# Mutating a nanobody against a glutaredoxin

Target, a glutaredoxin from unclassified Actinomycetota (possibly one domain of the protein): MSSILFVTRAGCMLCAEARPLVETEAARRGHAFEVADIDRLDWQARWGDRVPVVLRDGVEVLSGRFTRRLIRRALR

Starting nanobody (VHH): EVQLVESGGGLVQAGGSLRLSCAASGRTSSSYIVGWFRQAPGKERTFVARILLMVDLTYYADSVKGRFTISRDNAKNTVYLQMNSLKPEDTAIYYCAATPVSSTSEDDYYWGQGTQVTVSS

This is the structural model for those sequences.
Amino acid sequence: MSSILFVTRAGCMLCAEARPLVETEAARRGHAFEVADIDRLDWQARWGDRVPVVLRDGVEVLSGRFTRRLIRRALR
Amino acid sequence: EVQLVESGGGLVQAGGSLRLSCAASGRTSSSYIVGWFRQAPGKERTFVARILLMVDLTYYADSVKGRFTISRDNAKNTVYLQMNSLKPEDTAIYYCAATPVSSTSEDDYYWGQGTQVTVSS
């Protein structure tokens, strides 16, 4: 069981497309899943140009554009 | 529910150092942001520093950058505020606060009871 953090922002089309895929795979694997909005948290400098970002237990495992295959590999 | 207990406050001379601790207990099933705030007599509570526990990502108020460091000890569920080069204007009650990373409201903060820091000249 791991903790998955999906880092997003409003108006991000890639984020909207990726979020349900990451959330579904996290649930299938029994991982916790949470969403962080970088604009609410004022962390635009860290992640602003790179969303969506997926962290697993604090380690960045996916960013930008990624496929279902990459999601499954990262969350196994 | 998360419960927070601050410790480490006290009286210190200007230029000195102090380390505050914030011990967390209770149920925590999500990633948390932990922060320090302070309230000087007669003034509103203001932000000092925060850390996103999942990645140790920190953020500081300009007034404390370079002098204060927020950190954590995973083994003890404890967050620290190391305060160096203390000035009389740092005198305040220091509060630890925590909120889930997914929170969208300021009402979702859990607050400690505070610890007094007094910096004499």

Numbering runs sequentially along each chain rather than following an antibody scheme. Target residues are always labelled as such; all others belong to the nanobody.

The site spanned strand residues, including target Leu5, Glu34 and Leu55, and a helical stretch from target Arg40 to Trp47. Initially, CDR2 laid Leu52 and Leu57 against target Trp43, and Met54 and Val55 near target Gly58. Ile33 of CDR1 and Arg50 of CDR2 met target Leu41, while CDR3 reached target Leu5, Glu34 and Arg40.

Every structure and effect described here comes from computational prediction, not measurement. Each round was compared with the working design, the best one up to that point.

## Round 1: Ser102 to Leu

Ser102, in CDR3, lightly brushed target Glu34 and Val35. With Leu there, predicted binding was reduced, and the starting design was retained. The variant could not be placed reliably on the target, perhaps because a bulky hydrocarbon fits poorly beside a carboxylate.

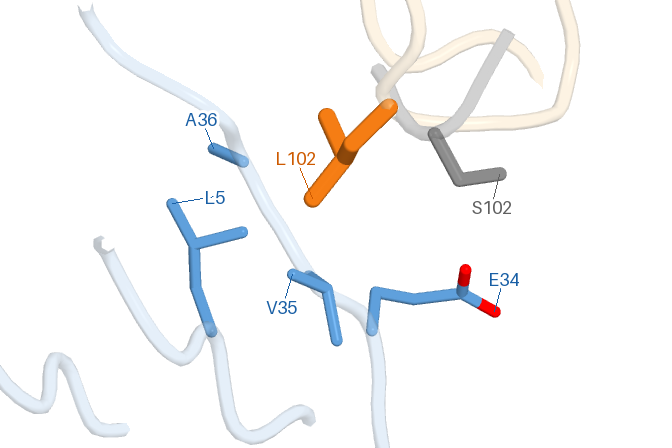
Ser102 to Leu near target Glu34 and Val35, with the old side chain gray, the new one orange and target residues blue. In every panel, a dashed line is a polar contact in that particular model; a bond that most other predictions lack is treated as absent in the text.

## Round 2: Thr99 to Ser

Thr99, in CDR3, had no persistent contact with the target. The modelled interface improved, and Ser99 entered the working design.

Ser99 also stayed clear of the target, but Ser102 gained a hydrogen bond to target Glu34 and Thr104 settled against target Arg40, while Val101 left target Leu5. Removing a methyl group may have let the loop sit differently.

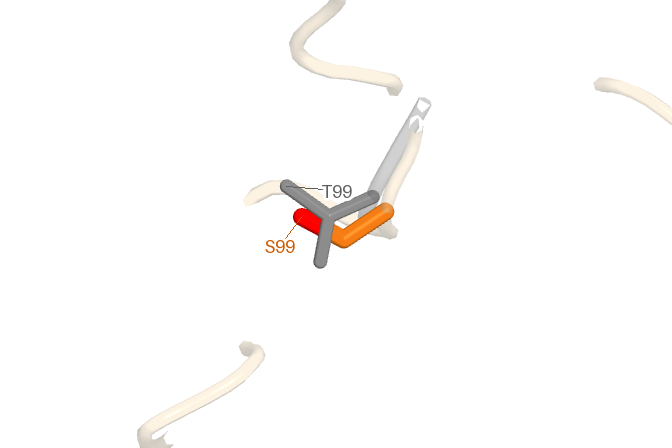
Thr99 to Ser, with no target residue close enough to draw.

## Round 3: Thr58 to Asn and Val101 to Ala

Thr58, in CDR2, hydrogen-bonded through its backbone to target Trp43, and Val101 lay against target Glu34 and Ala36. Predicted binding was essentially unchanged, and neither mutation was kept.

Asn58 preserved the bond, which needs no particular side chain. Ala101 traded packing for a backbone hydrogen bond to target Arg40, and Ser102 gained a main-chain bond with target Val35. These changes may have balanced out.

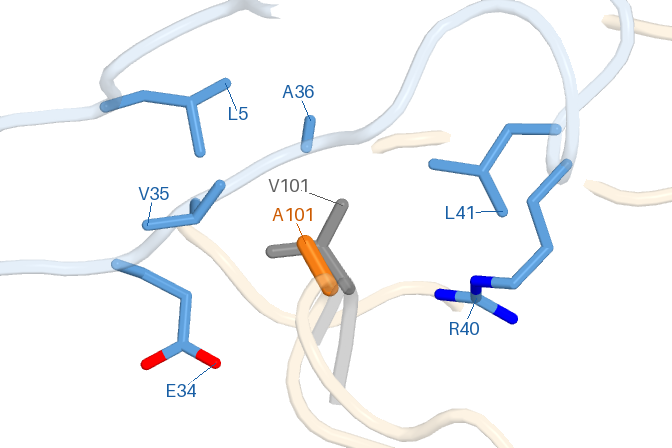
Val101 to Ala, with target Glu34, Ala36 and Arg40.

## Round 4: Leu52 to Val

Leu52 rested against target Trp43. The Val variant was expected to be a much weaker binder and was dropped. It had no dependable pose; the shorter side chain may fail to reach the indole ring.

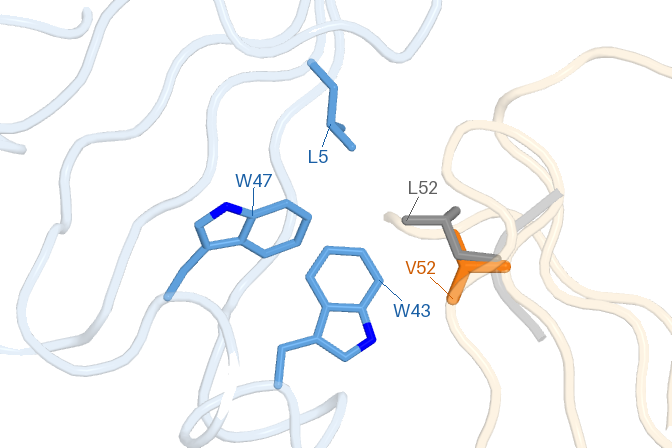
Leu52 to Val, with target Leu5, Trp43 and Trp47.

## Round 5: Leu52 to Ile

Here the same Leu, the neighbour of target Trp43, gave way to its isomer. Computed binding fell sharply, and Leu stayed.

Again no credible complex emerged. Ile matches Leu in size, so lost bulk cannot explain both results. Ile and Val both branch at the beta carbon, which suggests that shape matters here.

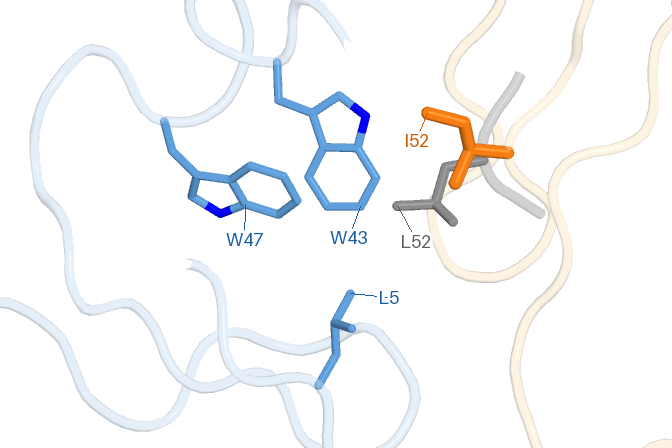
Leu52 to Ile, with target Leu5, Trp43 and Trp47.

## Round 6: Leu57 to Thr

Leu57 touched target Trp43, Arg46 and Trp47. Predicted binding held about level, and the working design kept Leu.

Thr57 still reached target Trp43 and Arg46, and Val55 took over contact with target Trp47, possibly compensating. A backbone hydrogen bond to target Arg40 passed from Thr104 to Val101.

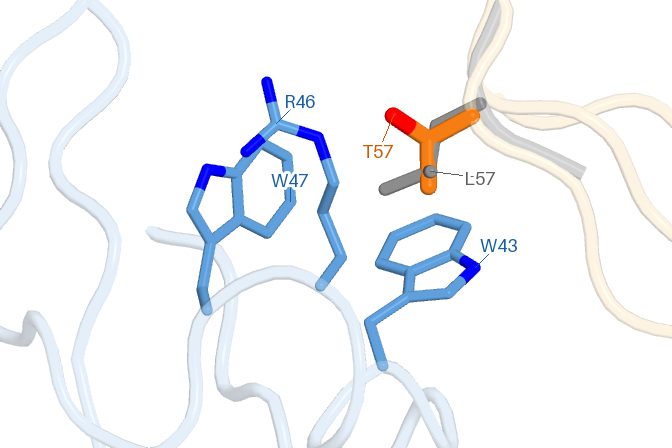
Leu57 to Thr, with target Trp43, Arg46 and Trp47.

## Round 7: Leu57 to Lys and Thr104 to Ser

Leu57 covered target Trp43, Arg46 and Trp47, while Thr104 leaned on target Arg40 and hydrogen-bonded to it through the backbone. The pair was expected to reduce affinity greatly and was discarded.

The pose became uncertain. Lys could be repelled by target Arg46, and Ser offers less packing surface than Thr, but their effects cannot be separated.

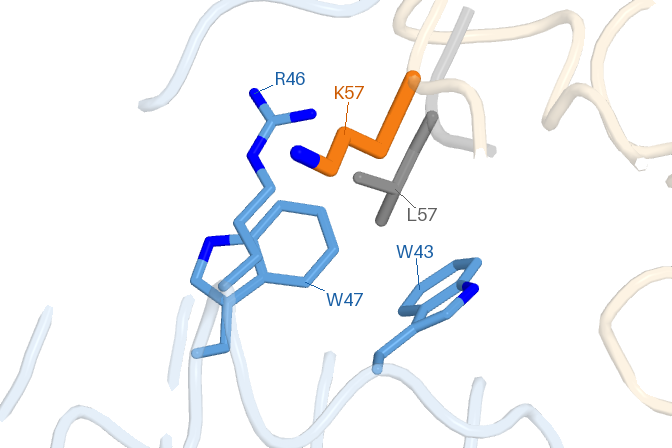
Leu57 to Lys, with target Trp43, Arg46 and Trp47.

## Round 8: Ser102 to Asp

Ser102 now hydrogen-bonded to target Glu34. With Asp, the modelled interface deteriorated severely, so Ser remained. No reliable pose was found. Asp probably replaces a hydrogen-bond donor with a charge that repels the glutamate.

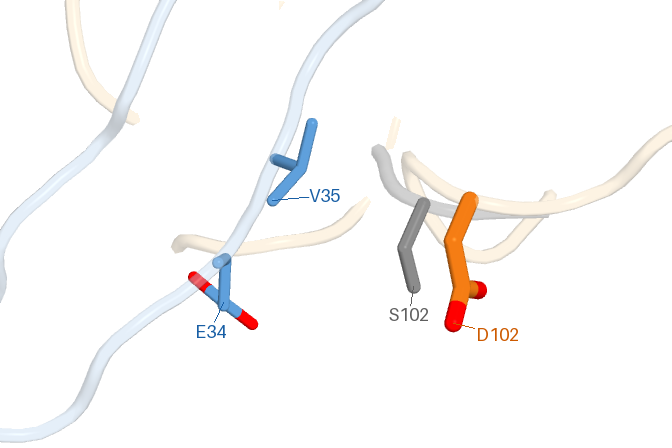
Ser102 to Asp, with target Glu34 and Val35.

## Round 9: Met54 to Ala and Val101 to Ile

Met54 lay against target Leu5 and Gly58, and Val101 against target Glu34 and Ala36. Computed binding went far down, and both mutations were set aside.

The variant lacked a convincing placement. Ala may leave a hydrophobic patch uncovered, or Ile may crowd the target strand; either could be responsible.

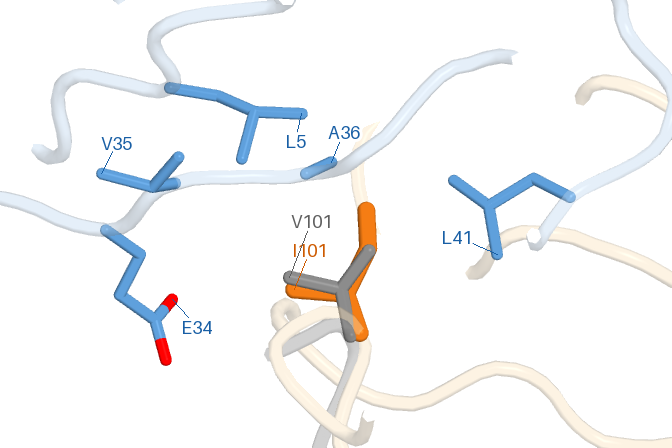
Val101 to Ile, with target Leu5, Glu34 and Ala36.

## Round 10: Ile33 to Val, Pro100 to Arg and Asp107 to Glu

Ile33 touched target Leu41 and Trp43, whereas Pro100 and Asp107, in CDR3, made no lasting contact. Predicted binding improved, and all three mutations were carried forward.

Val33 kept only target Trp43, Arg100 grazed target Glu34, and Glu107 remained out of contact. Thr104 lost its backbone bond to target Arg40. A positive charge near the glutamate may have helped, but the contacts explain little and no mutation was isolated.

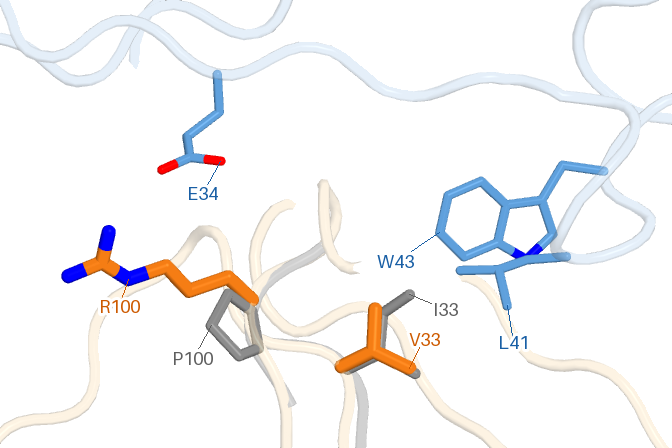
Ile33 to Val and Pro100 to Arg, with target Glu34, Leu41 and Trp43.

## Round 11: Met54 to His and Thr104 to Tyr

Met54 nestled against target Leu5, Leu55 and Gly58, and Thr104 only skimmed target Arg40. This variant was expected to be a far weaker binder and went no further.

Its position on the target was unresolved. A rigid, polar His may suit the leucines less than flexible Met does, although the bulky Tyr could also be the cause.

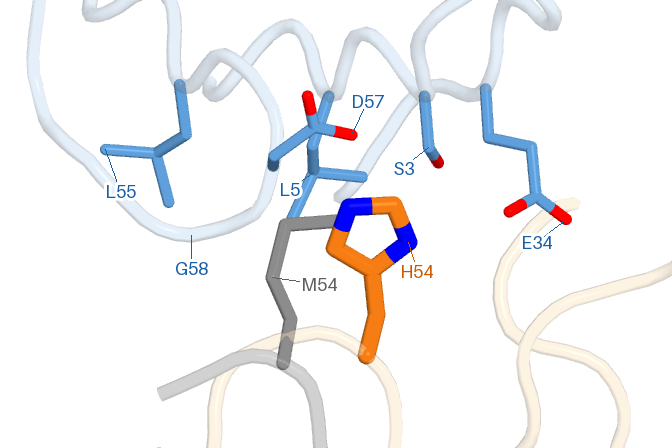
Met54 to His, with target Leu5, Leu55 and Gly58.

## Round 12: Leu57 to Ile and Arg100 to Pro

Leu57 contacted target Trp43, Arg46 and Trp47, and Arg100 lay just within reach of target Glu34. Predicted binding was greatly reduced, leaving the working design as it was.

Ile57 kept the same partners, while Pro100 lost touch with the target. That hints at position 100, but earlier working designs carried Pro, and the contacts do not explain so large a drop.

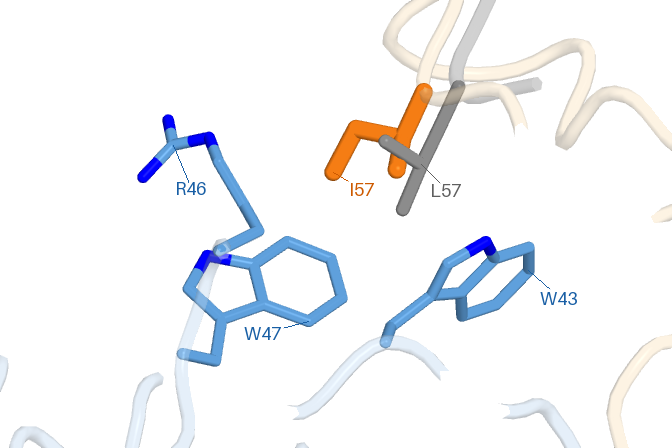
Leu57 to Ile, with target Trp43, Arg46 and Trp47.

## Round 13: Thr28 to Ile and Thr104 to Glu

Thr28, in CDR1, had no regular target partner, and Thr104 made glancing contact with target Arg40. Together the mutations were expected to enhance affinity, and both were adopted.

Ile28 stayed off the interface, and Glu104 still only brushed target Arg40. Attraction between opposite charges is plausible, but the contacts reveal no clear cause.

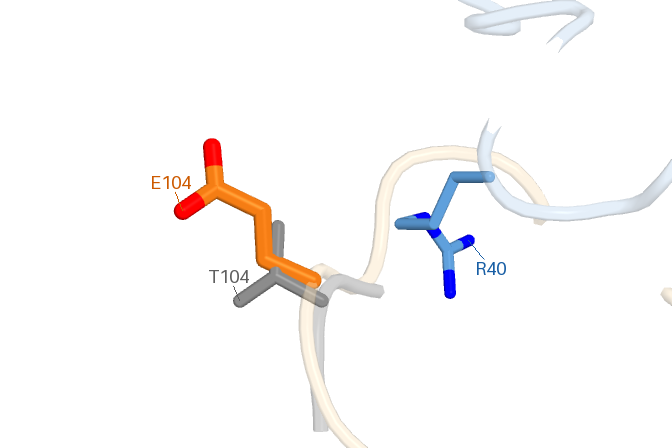
Thr104 to Glu, with target Arg40.

## Round 14: Arg100 to His

In the new working design, Arg100 formed a salt bridge with target Glu34. Computed binding went down with His, so Arg was retained.

His100 made only faint contact with that glutamate, although Ser102 gained packing against target Val35. Shorter and mostly uncharged, His probably could not replace the lost interaction.

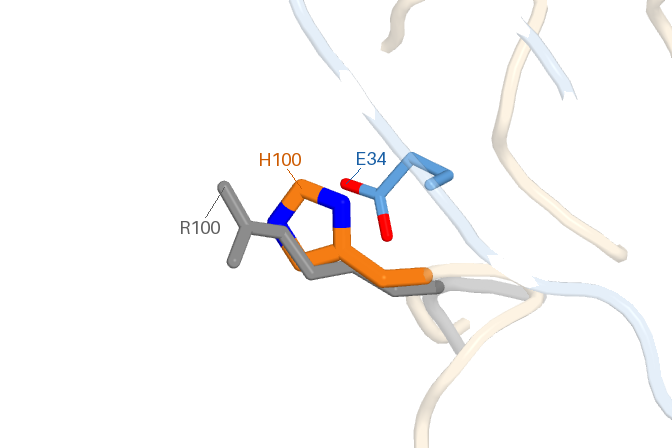
Arg100 to His, with target Glu34.

## Round 15: Ser102 to Lys and Glu104 to Gln

Ser102 hydrogen-bonded to target Glu34, and Glu104 sat at the edge of target Arg40. The modelled interface deteriorated markedly, and the pair was rejected.

No trustworthy pose remained. Lys complements glutamate in charge but may be too long for this spot, while Gln removes a negative charge near the arginine. Either could have contributed.

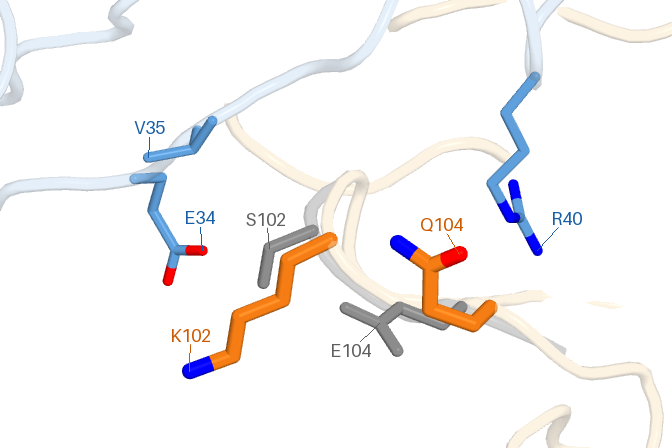
Ser102 to Lys and Glu104 to Gln, with target Glu34, Val35 and Arg40.

## Round 16: Tyr59 to Ser and Arg100 to Asn

Tyr59, in CDR2, lay against target Asp42 and Trp43, and Arg100 held its salt bridge to target Glu34. The variant was expected to be a stronger binder and became the working design.

Ser59 hydrogen-bonded to the backbone of target Leu41, and Asn100 both touched and hydrogen-bonded to target Glu34. Thr58 gained a backbone bond to target Trp43, Ser102 bonded to the backbone of target Val35, and Glu104 settled against target Arg40. Arg50 lost a salt bridge with target Asp42. The smaller side chains may have allowed a closer fit, though neither can be credited alone.

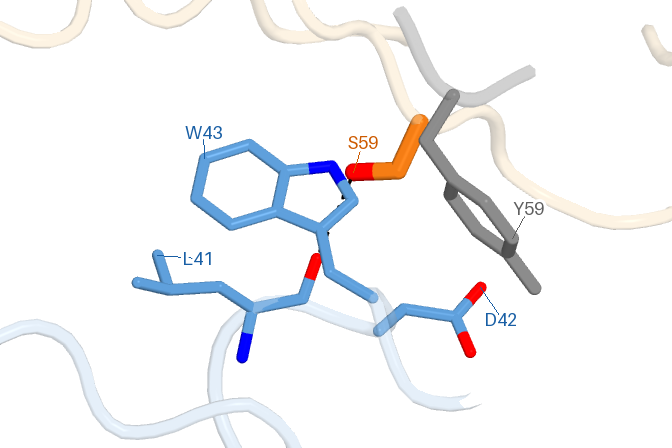
Tyr59 to Ser, with target Leu41, Asp42 and Trp43.

## Round 17: Leu52 to Val

Leu52 still rested against target Trp43 in the updated design. Predicted binding dropped steeply with Val, which was not kept. As in round 4, the pose was unreliable, suggesting that the preference for Leu had survived the surrounding changes.

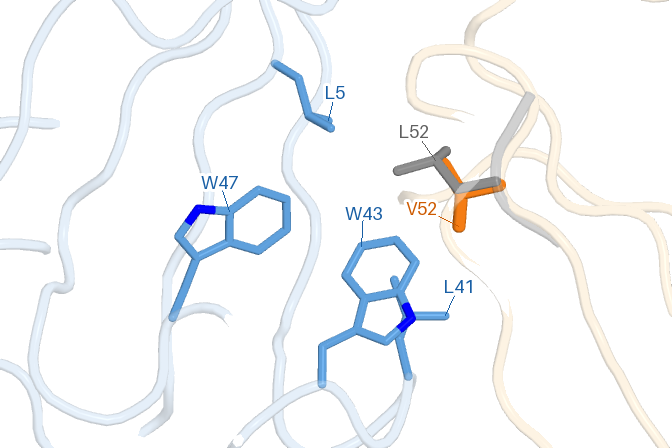
Leu52 to Val, with target Leu41, Trp43 and Trp47.

## Round 18: Leu52 to Ile, Asn100 to Lys and Ser102 to Leu

Leu52 touched target Trp43, Asn100 and Ser102 hydrogen-bonded to target Glu34, and Ser102 also bonded to the backbone of target Val35. The combination was expected to reduce affinity drastically and was discarded.

The complex could not be modelled with confidence. Ile52 and Leu102 had each lowered predicted binding alone, so the result says little about Lys100.

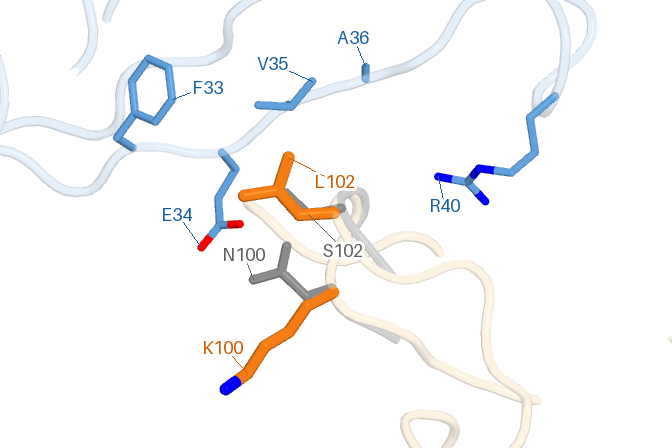
Ser102 to Leu and Asn100 to Lys, with the variant laid onto the earlier design's pose near target Glu34, Val35 and Arg40.

## The resulting design

The best design overall came from round 16: EVQLVESGGGLVQAGGSLRLSCAASGRISSSYVVGWFRQAPGKERTFVARILLMVDLTSYADSVKGRFTISRDNAKNTVYLQMNSLKPEDTAIYYCAASNVSSESEEDYYWGQGTQVTVSS

It differed from the start by Ile28, Val33, Ser59, Ser99, Asn100, Glu104 and Glu107. Its predicted binding was far better, and its interface was modelled with confidence.

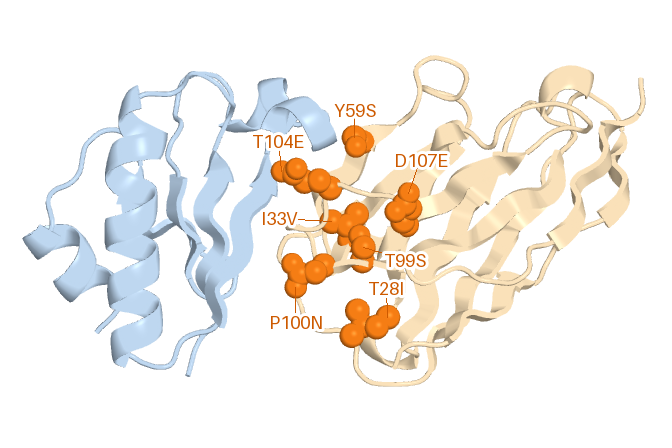
The final complex, with the target pale blue, the nanobody pale orange and side chains differing from the start as orange spheres.

## What this target wants from a binder

The predictions favor a hydrophobic CDR2 surface over target Trp43 and the nearby leucines. The clearest preference is Leu at 52, where beta-branched Val and Ile should be avoided. Met54 against target Leu5, Leu55 and Gly58 looks worth keeping, though it was only replaced alongside other mutations. Leu57 covers target Trp43, Arg46 and Trp47, and Thr was tolerated there.

Around target Glu34, the predictions favor compact hydrogen-bond donors. Ser suited position 102, where Leu and Asp each lowered computed binding and Lys did so as part of a pair. At 100, Arg outperformed His, and Asn, introduced with Ser59, gave the best design, so a salt bridge appears optional.

The remaining contacts are largely polar. Arg50 and Ser59 bond to the backbone of target Leu41, the Thr58 backbone bonds to target Trp43, and the backbones of Val101 and Ser103 bond to target Arg40, with Glu104 alongside. Ser at 99 is also favored, probably because it helps position CDR3 without touching the target itself.